# Redesigning a nanobody against a YCII-related domain protein

The target is a YCII-related domain protein from unclassified Syntrophaceae.

Target sequence: MVIITSRYTKPLEVIDSLLAEHRAFLAEHYRQSKFIVSGPQNPRVGGAILATVGIDEAREIMKKDPFTVHGAAEYSFIEFTPGSHDPRFACFLK

Starting nanobody, numbered sequentially along the chain: DVQLQESGGGLVQAGGSLRLSCAASGSLDDFGMLGWWRQAPGKEREFVARIANDGSTLLADSVKGRFTISIDSAENTLALQMNRLKPEDTAVYYCFAFLTRFYWGQGTQVTVSS

Computed backbone of the complex, before any changes:
């Protein structure tokens, strides 16, 4: 399981202009059962994604993100193995 | 919004079998995962089984080896085959679909008598 975080490298006006394409990219990876949850950081300096895939696949996926394609964000990846979970999270495990 | 409707619930003797079905108003292929949760009287809702878009399955330990989850693509239905039923399996069973949020059916009652 991978935590993906981003830092925006362009003004929020540019980020906002790409949101529709970014959301389409997210939706496809939710449909493939590769993303669990995503959203903006608070404060809004970047975003976060929780992914079911391994770190190498997560890196390949994020190359296709419109934010990456337009040079508007940089991503960091933390791979971890779920040790414990809330029972309501059970369907997202492998 | 997707509408989900369960069917196939009922009363069965312990050791018996039931097959639950879940019909959807939209294509089941549009979701990242599909599955079943259940709620027994006085208990919290409990995970039962899910099937992901890639065909991978996960079953709760309490039903592993007894229940099977599948998709009938021709009928656009999700199924739960329940074998060797126990009184502990008595619950309302809810179909779900997940993309970025959960969609739930209304539930179907399964009662297993000893």
């Amino acid at each position: 399981m991978v935590i993906i975080t981003s830092r925006y490298t362009k003004p929020l006006e540019v980020i906002d202009s790409l949101l529709a394409e970014h959301r389409a990219f997210l939706a496809e990876h939710y449909r493939q059962s590769k993303f669990i949850v995503s959203g903006p950081q608070n404060p809004r300096v970047g975003g976060a994604i929780l992914a079911t895939v391994g770190i190498d696949e997560a890196r390949e996926i994020m190359k296709k993100d419109p934010f990456t394609v337009h040079g508007a964000a940089e991503y960091s990846f933390i791979e971890f193995t779920p040790g414990s979970h809330d029972p309501r999270f059970a369907c997202f495990l492998k | 919004d997707v509408q989900l409707q369960e069917s196939g619930g009922g009363l069965v003797q312990a050791g018996g079998s039931l097959r639950l079905s879940c019909a959807a108003s939209g294509s089941l292929d549009d979701f990242g995962m599909l599955g079943w949760w259940r709620q027994a009287p006085g208990k919290e809702r409990e995970f039962v089984a899910r099937i992901a878009n890639d065909g991978s399955t996960l079953l709760a330990d309490s039903v592993k080896g007894r229940f099977t989850i599948s998709i009938d693509s021709a009928e656009n239905t999700l199924a739960l085959q329940m074998n060797r039923l126990k009184p502990e399996d008595t619950a309302v069973y809810y179909c779900f679909a997940f993309l970025t949020r959960f969609y739930w059916g209304q539930g179907t009652q399964v009662t297993v008598s000893s």

All structures and effects here are computed, not measured, with each outcome drawn from a comparison of modelled interfaces.

Step 1. What happens when the binder's CDR2 takes Arg50 to Thr and Asn53 to Asp, and its CDR3 takes Phe98 to Met? Result: predicted affinity is much lower than for the parent, here the starting design. No reliable complex emerges. In the parent, Arg50 hydrogen-bonds to the backbone of target Cys91 and Leu93, Asn53 bonds to target Arg31, and Phe98 rests on target Phe92. Any of the changes could be responsible.

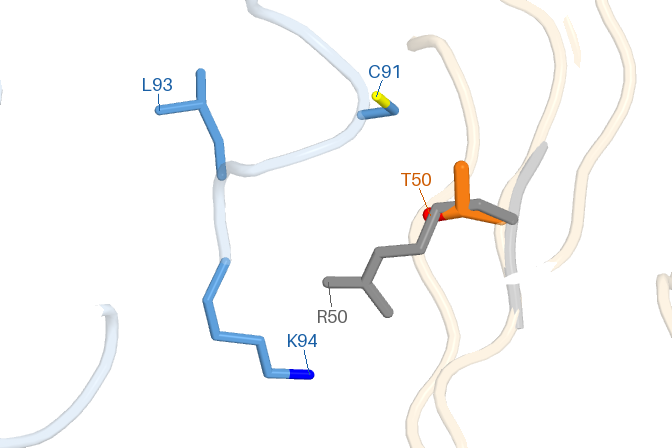
Arg50 to Thr overlaid on the parent's pose near target Cys91, Leu93 and Lys94, with the old side chain gray, the new one orange and target residues blue. Throughout, dashed lines are the polar contacts of just the one model drawn; the text follows the consensus of the predictions, so the two can differ.

Step 2. What does binder Arg50 to Met do alone? Result: a large predicted loss. The model cannot place this variant with confidence. Methionine is long and flexible like arginine, but its side chain cannot donate hydrogen bonds, suggesting that the links to the target's backbone matter.

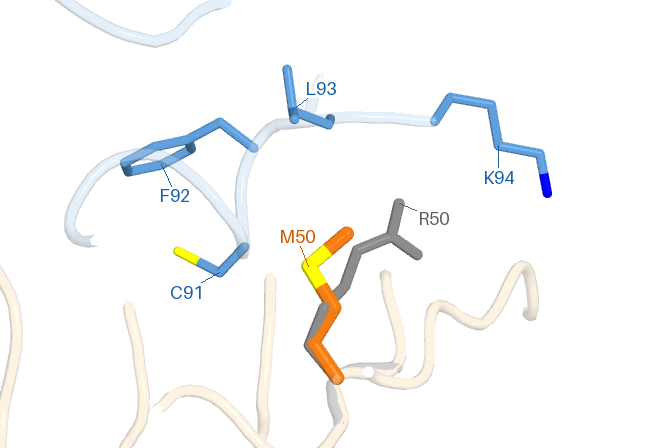
Arg50 to Met overlaid on the parent's pose, with target Cys91, Phe92, Leu93 and Lys94.

Step 3. How does the binder fare with Met33 to Leu in CDR1, Leu58 to Lys in CDR2 and Leu99 to Ser in CDR3? Result: predicted binding is stronger, and this becomes the parent. Leu33 keeps methionine's contacts with target Cys91 and Phe92. Lys58 still lies against target Leu93, but also reaches Lys94 and hydrogen-bonds to the backbone of Ala90. Ser99 only grazes target Ala27, Tyr30 and Arg31, where leucine pressed against the latter two, and binder Asn53 gains a bond to the Arg31 backbone. The new bonds may help, though the credit cannot be divided among the changes.

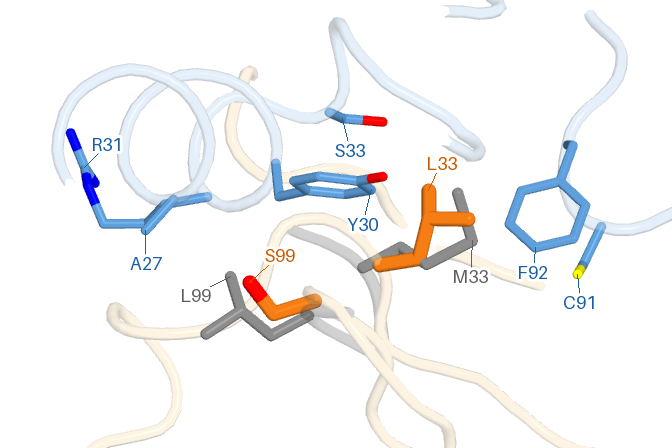
Met33 to Leu and Leu99 to Ser, with target Ala27, Tyr30, Arg31, Ser33, Cys91 and Phe92.

Step 4. What about Phe98 to Tyr, Ser99 to His and Thr100 to Ile, all in the binder's CDR3? Result: predicted affinity decreases sharply. There is no dependable pose to inspect. All three parent residues sit near target Tyr30, with Phe98 also touching Phe92, so enlarging them together may crowd the loop.

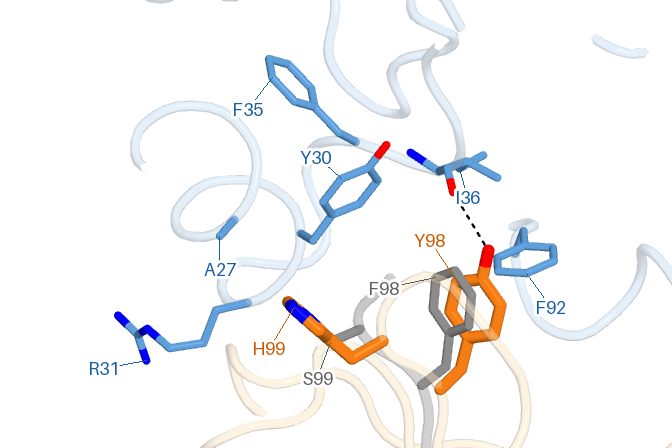
Phe98 to Tyr and Ser99 to His, with target Ala27, Tyr30, Arg31, Phe35, Ile36 and Phe92.

Step 5. What is the effect of Phe31 to Thr in the binder's CDR1? Result: it is predicted to be very harmful. Either side chain only brushes target Arg31, so direct contacts explain little. Elsewhere, binder Asn53 stops packing against target Arg31 and Gln32, while the backbone of binder Gly32 gains a hydrogen bond to target Ser33. The phenylalanine may help hold the loops in shape.

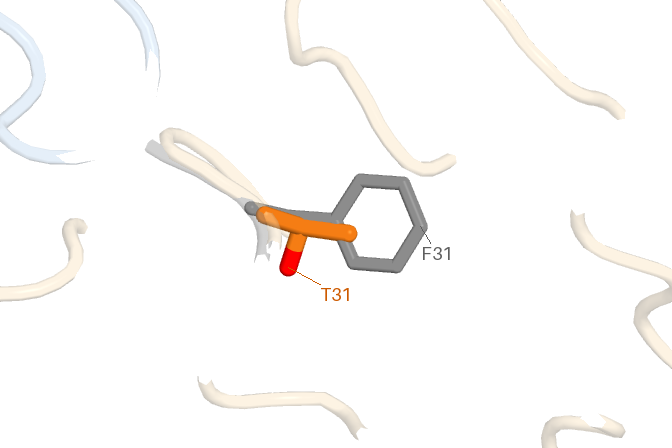
Phe31 to Thr, with no target residue close enough to be drawn.

Step 6. How does binder Arg50 to Tyr compare with the parent? Result: predicted binding is far weaker. The variant finds no convincing position on the target. Tyrosine can donate a hydrogen bond, but one hydroxyl on a rigid ring probably cannot reproduce arginine's bonds to both target Cys91 and Leu93.

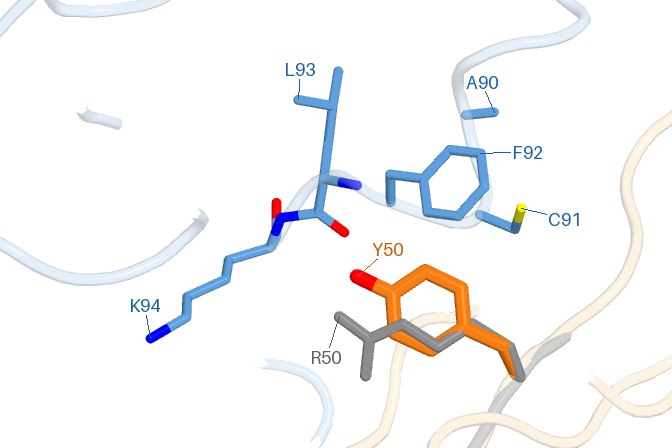
Arg50 to Tyr overlaid on the parent's pose, with target Ala90 through Lys94.

Step 7. What comes of combining Leu33 to Ile, Arg50 to Gln and Thr100 to Leu in the binder? Result: predicted affinity falls steeply. The modelled complex is too uncertain to read. Glutamine is polar but shorter than arginine, and may fall short of the target's backbone. The reshaped side chains facing target Cys91 and Phe92 (position 33) and Tyr30 (position 100) could also contribute.

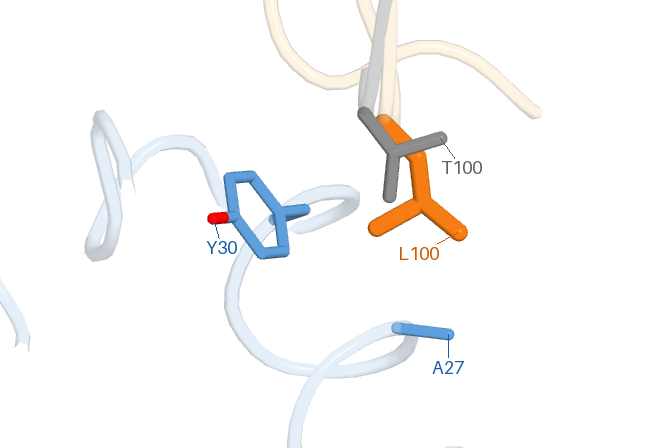
Thr100 to Leu overlaid on the parent's pose, with target Ala27 and Tyr30.

Step 8. What if binder Lys58 goes back to Leu? Result: the predicted loss is large. No trustworthy pose remains. Leucine lacks the amine that can bond to the backbone of target Ala90, which may explain why this parent favors lysine. The starting design did dock with Leu58, however, so the need seems to depend on the other residues present.

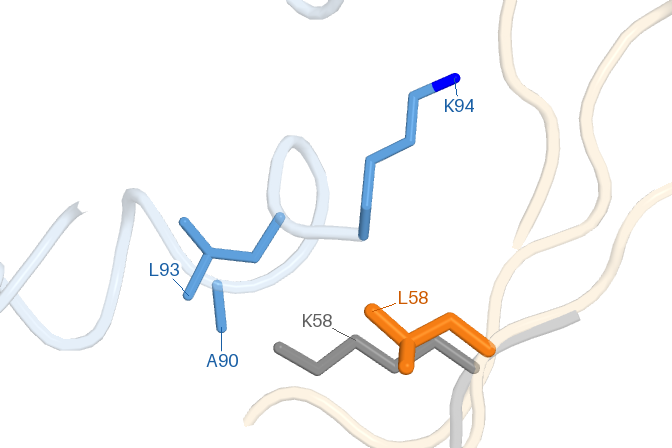
Lys58 to Leu, with target Ala90, Leu93 and Lys94.

Step 9. What does Gly32 to Leu do in the binder's CDR1? Result: predicted affinity is much lower. The model no longer settles on a binding mode. In the parent, Gly32 forms a backbone-to-backbone hydrogen bond with target Arg31. That close approach may need glycine's flexibility or its lack of a side chain.

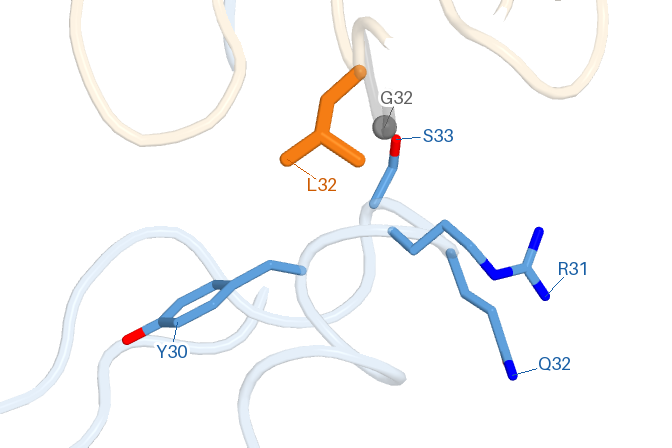
Gly32 to Leu, with target Tyr30, Arg31, Gln32 and Ser33.

Step 10. How does Phe102 to Tyr play out in the binder's CDR3? Result: the change is predicted to be strongly harmful. Its placement on the target becomes uncertain. Phe102 sits against target Cys91 and Phe92, and tyrosine adds only a hydroxyl, so this greasy patch may offer neither room nor a partner for a polar group.

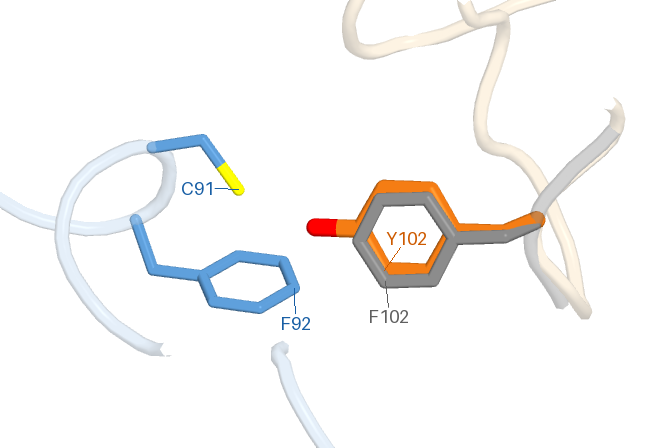
Phe102 to Tyr overlaid on the parent's pose, with target Cys91 and Phe92.

Step 11. What follows from binder Gly32 to Ser, Asn53 to Asp and Ser99 to Ala? Result: predicted binding weakens greatly. No credible complex is found. All three positions lie by target Arg31. Aspartate might seem a natural partner for arginine, but Asn53 bonds to that residue's backbone, and aspartate lacks the amide's donor group. Losing the glycine is just as plausible a cause.

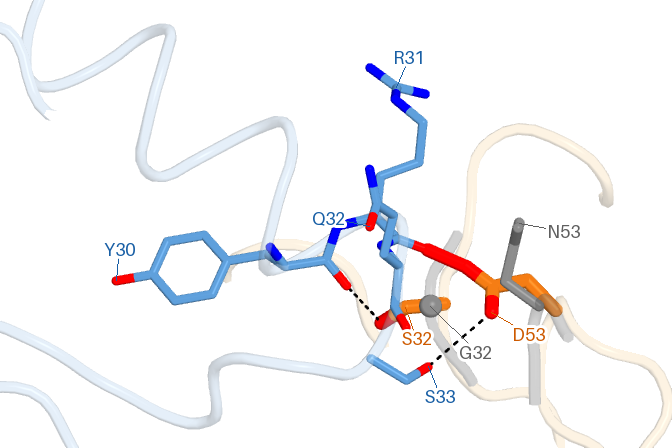
Gly32 to Ser and Asn53 to Asp, with target Tyr30, Arg31, Gln32 and Ser33.

Step 12. How does the binder respond to Arg50 to Ser, Thr100 to Pro and Phe102 to Leu? Result: a major predicted loss. The pose is unresolved. Serine is probably too short for arginine's bonds, proline constrains the loop beside target Tyr30, and leucine removes a ring from target Cys91 and Phe92. Their effects cannot be separated.

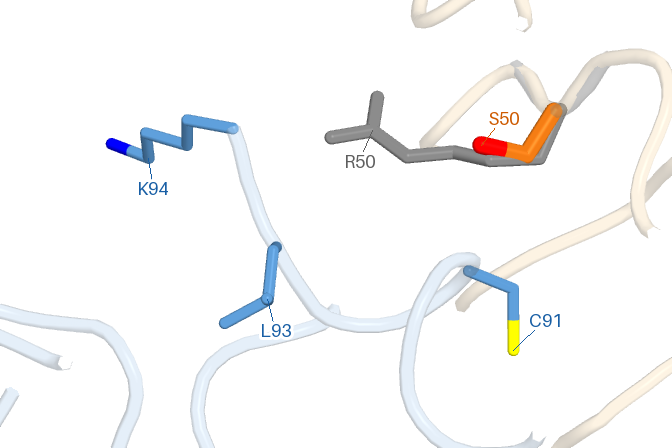
Arg50 to Ser overlaid on the parent's pose, with target Cys91, Leu93 and Lys94.

Step 13. What about Asp29 to Glu and Gly32 to Thr in the binder's CDR1, with Phe96 to Leu in CDR3? Result: predicted affinity decreases by a wide margin. The variant has no well-defined pose. In the parent, Asp29 only skims target Arg31, while Phe96 leans on target Cys91. Step 9 makes the glycine a suspect, though it is not isolated here.

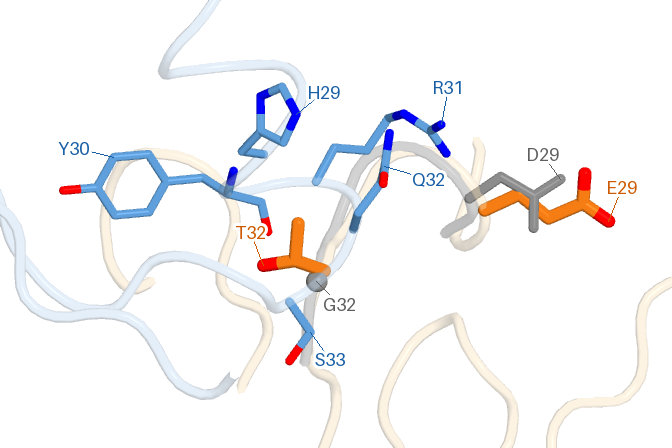
Gly32 to Thr and Asp29 to Glu overlaid on the parent's pose, with target His29 through Ser33.

Step 14. What happens with binder Asn53 to Arg, Lys58 to Leu and Ser99 to Leu? Result: predicted affinity is lower. Arg53 still touches target Arg31, but gives up the backbone bond and brings like charges together. Leu58 keeps contact with target Leu93 while losing Ala90 and Lys94. Leu99 again packs against target Tyr30 and Arg31, and binder Gly32 gains a backbone bond to target Ser33. The repulsion and lost bonds likely outweigh these additions.

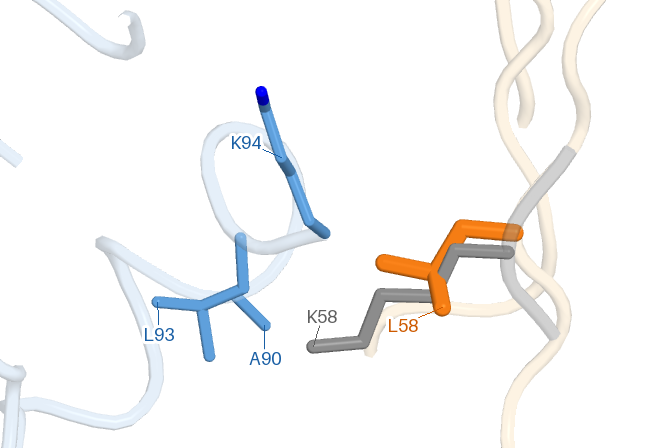
Lys58 to Leu, with target Ala90, Leu93 and Lys94.

Step 15. Where do binder Gly32 to Val, Leu33 to Ile and Phe102 to Pro lead? Result: predicted binding is much weaker. The model offers no reliable arrangement. Valine adds bulk where the binder's backbone meets target Arg31, and the other changes alter side chains covering target Cys91 and Phe92. Either region could be at fault.

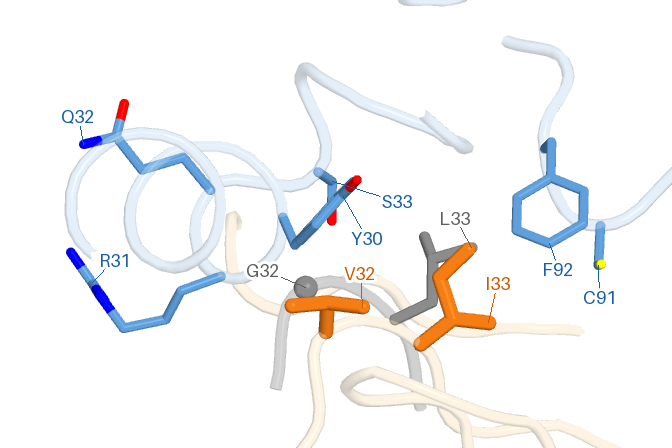
Leu33 to Ile and Gly32 to Val, with target Tyr30 through Ser33, Cys91 and Phe92.

Step 16. What is the outcome of binder Leu33 to Thr, Lys58 to Met and Phe102 to Ile? Result: together they are predicted to be very harmful. The docking is again uncertain. Methionine cannot replace lysine's bond to target Ala90, and the smaller residues at 33 and 102 may cover target Cys91 and Phe92 less fully.

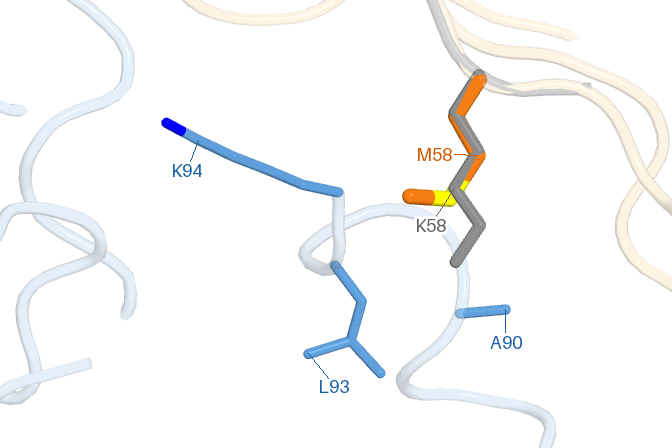
Lys58 to Met overlaid on the parent's pose, with target Ala90, Leu93 and Lys94.

Step 17. How do binder Leu33 to Asn, Arg50 to Phe and Phe98 to Met work together? Result: predicted affinity drops heavily. No pose can be trusted. Phenylalanine cannot make arginine's hydrogen bonds, asparagine is polar where leucine met target Cys91 and Phe92, and methionine replaces the ring touching target Tyr30 and Phe92. Any of these might account for it.

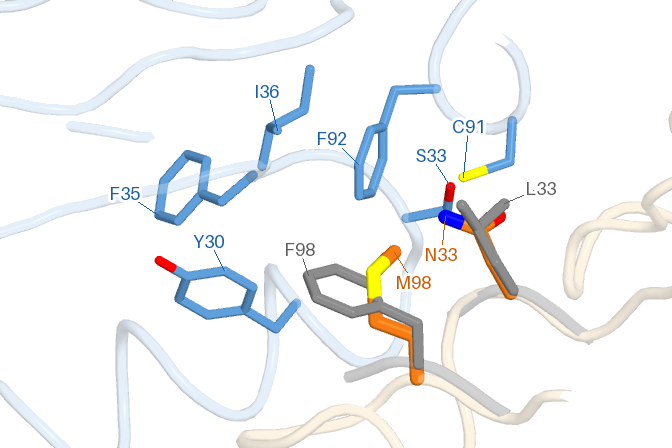
Phe98 to Met and Leu33 to Asn overlaid on the parent's pose, with target Tyr30, Ser33, Phe35, Ile36, Cys91 and Phe92.

Step 18. What does Thr100 to Ala do in the binder's CDR3? Result: predicted affinity increases, and the change is kept. Alanine rests on target Tyr30 as threonine did, and neighboring binder Ser99 now hydrogen-bonds to the backbone of target Arg31. The smaller side chain may let the loop settle into a better position.

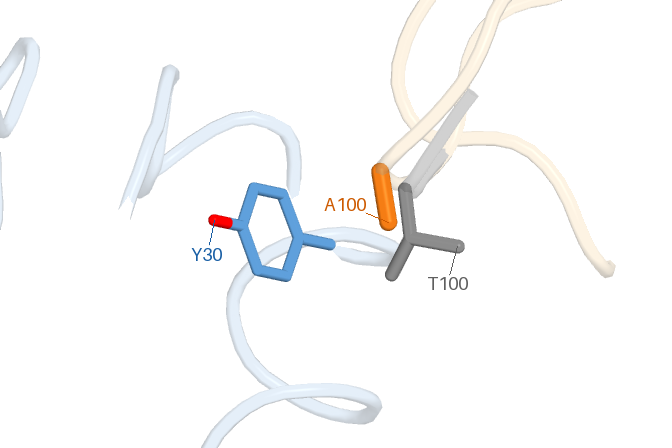
Thr100 to Ala, with target Tyr30.

The best design overall carries Met33 to Leu, Leu58 to Lys, Leu99 to Ser and Thr100 to Ala. Its predicted binding is far stronger than the starting design's, although the modelled interface is only moderately confident.

Final sequence: DVQLQESGGGLVQAGGSLRLSCAASGSLDDFGLLGWWRQAPGKEREFVARIANDGSTKLADSVKGRFTISIDSAENTLALQMNRLKPEDTAVYYCFAFSARFYWGQGTQVTVSS

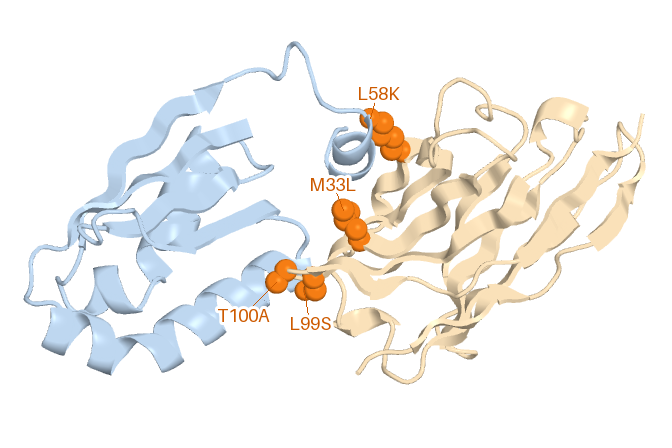
The whole final complex, with the target pale blue, the binder pale orange and side chains that differ from the start as orange spheres.

So what does this target want? The predictions favor nonpolar cover for its helical Cys91 and Phe92, supplied by binder Leu33, Phe96, Phe98 and Phe102. Framework Trp37 and Phe47, never varied, extend the contact to target Arg88 and Ala90. Alongside this patch, the predictions favor long hydrogen-bond donors that reach the target's backbone: Arg50 for Cys91 and Leu93, and Lys58 for Ala90.

Around target Tyr30 and Arg31, they favor small residues and backbone bonding. Binder Asp29, Gly32, Asn53 and Ser99 all hydrogen-bond to Arg31 in the final model, while Ala100 touches Tyr30. Binder Phe31 is worth keeping despite its scant contact.

The clearest things to avoid, each predicted to be harmful alone, are methionine or tyrosine at binder position 50, leucine at 32 or 58, threonine at 31 and tyrosine at 102. A positive charge at 53 and bulk at 100 also look unfavorable, though both were tested only alongside other changes.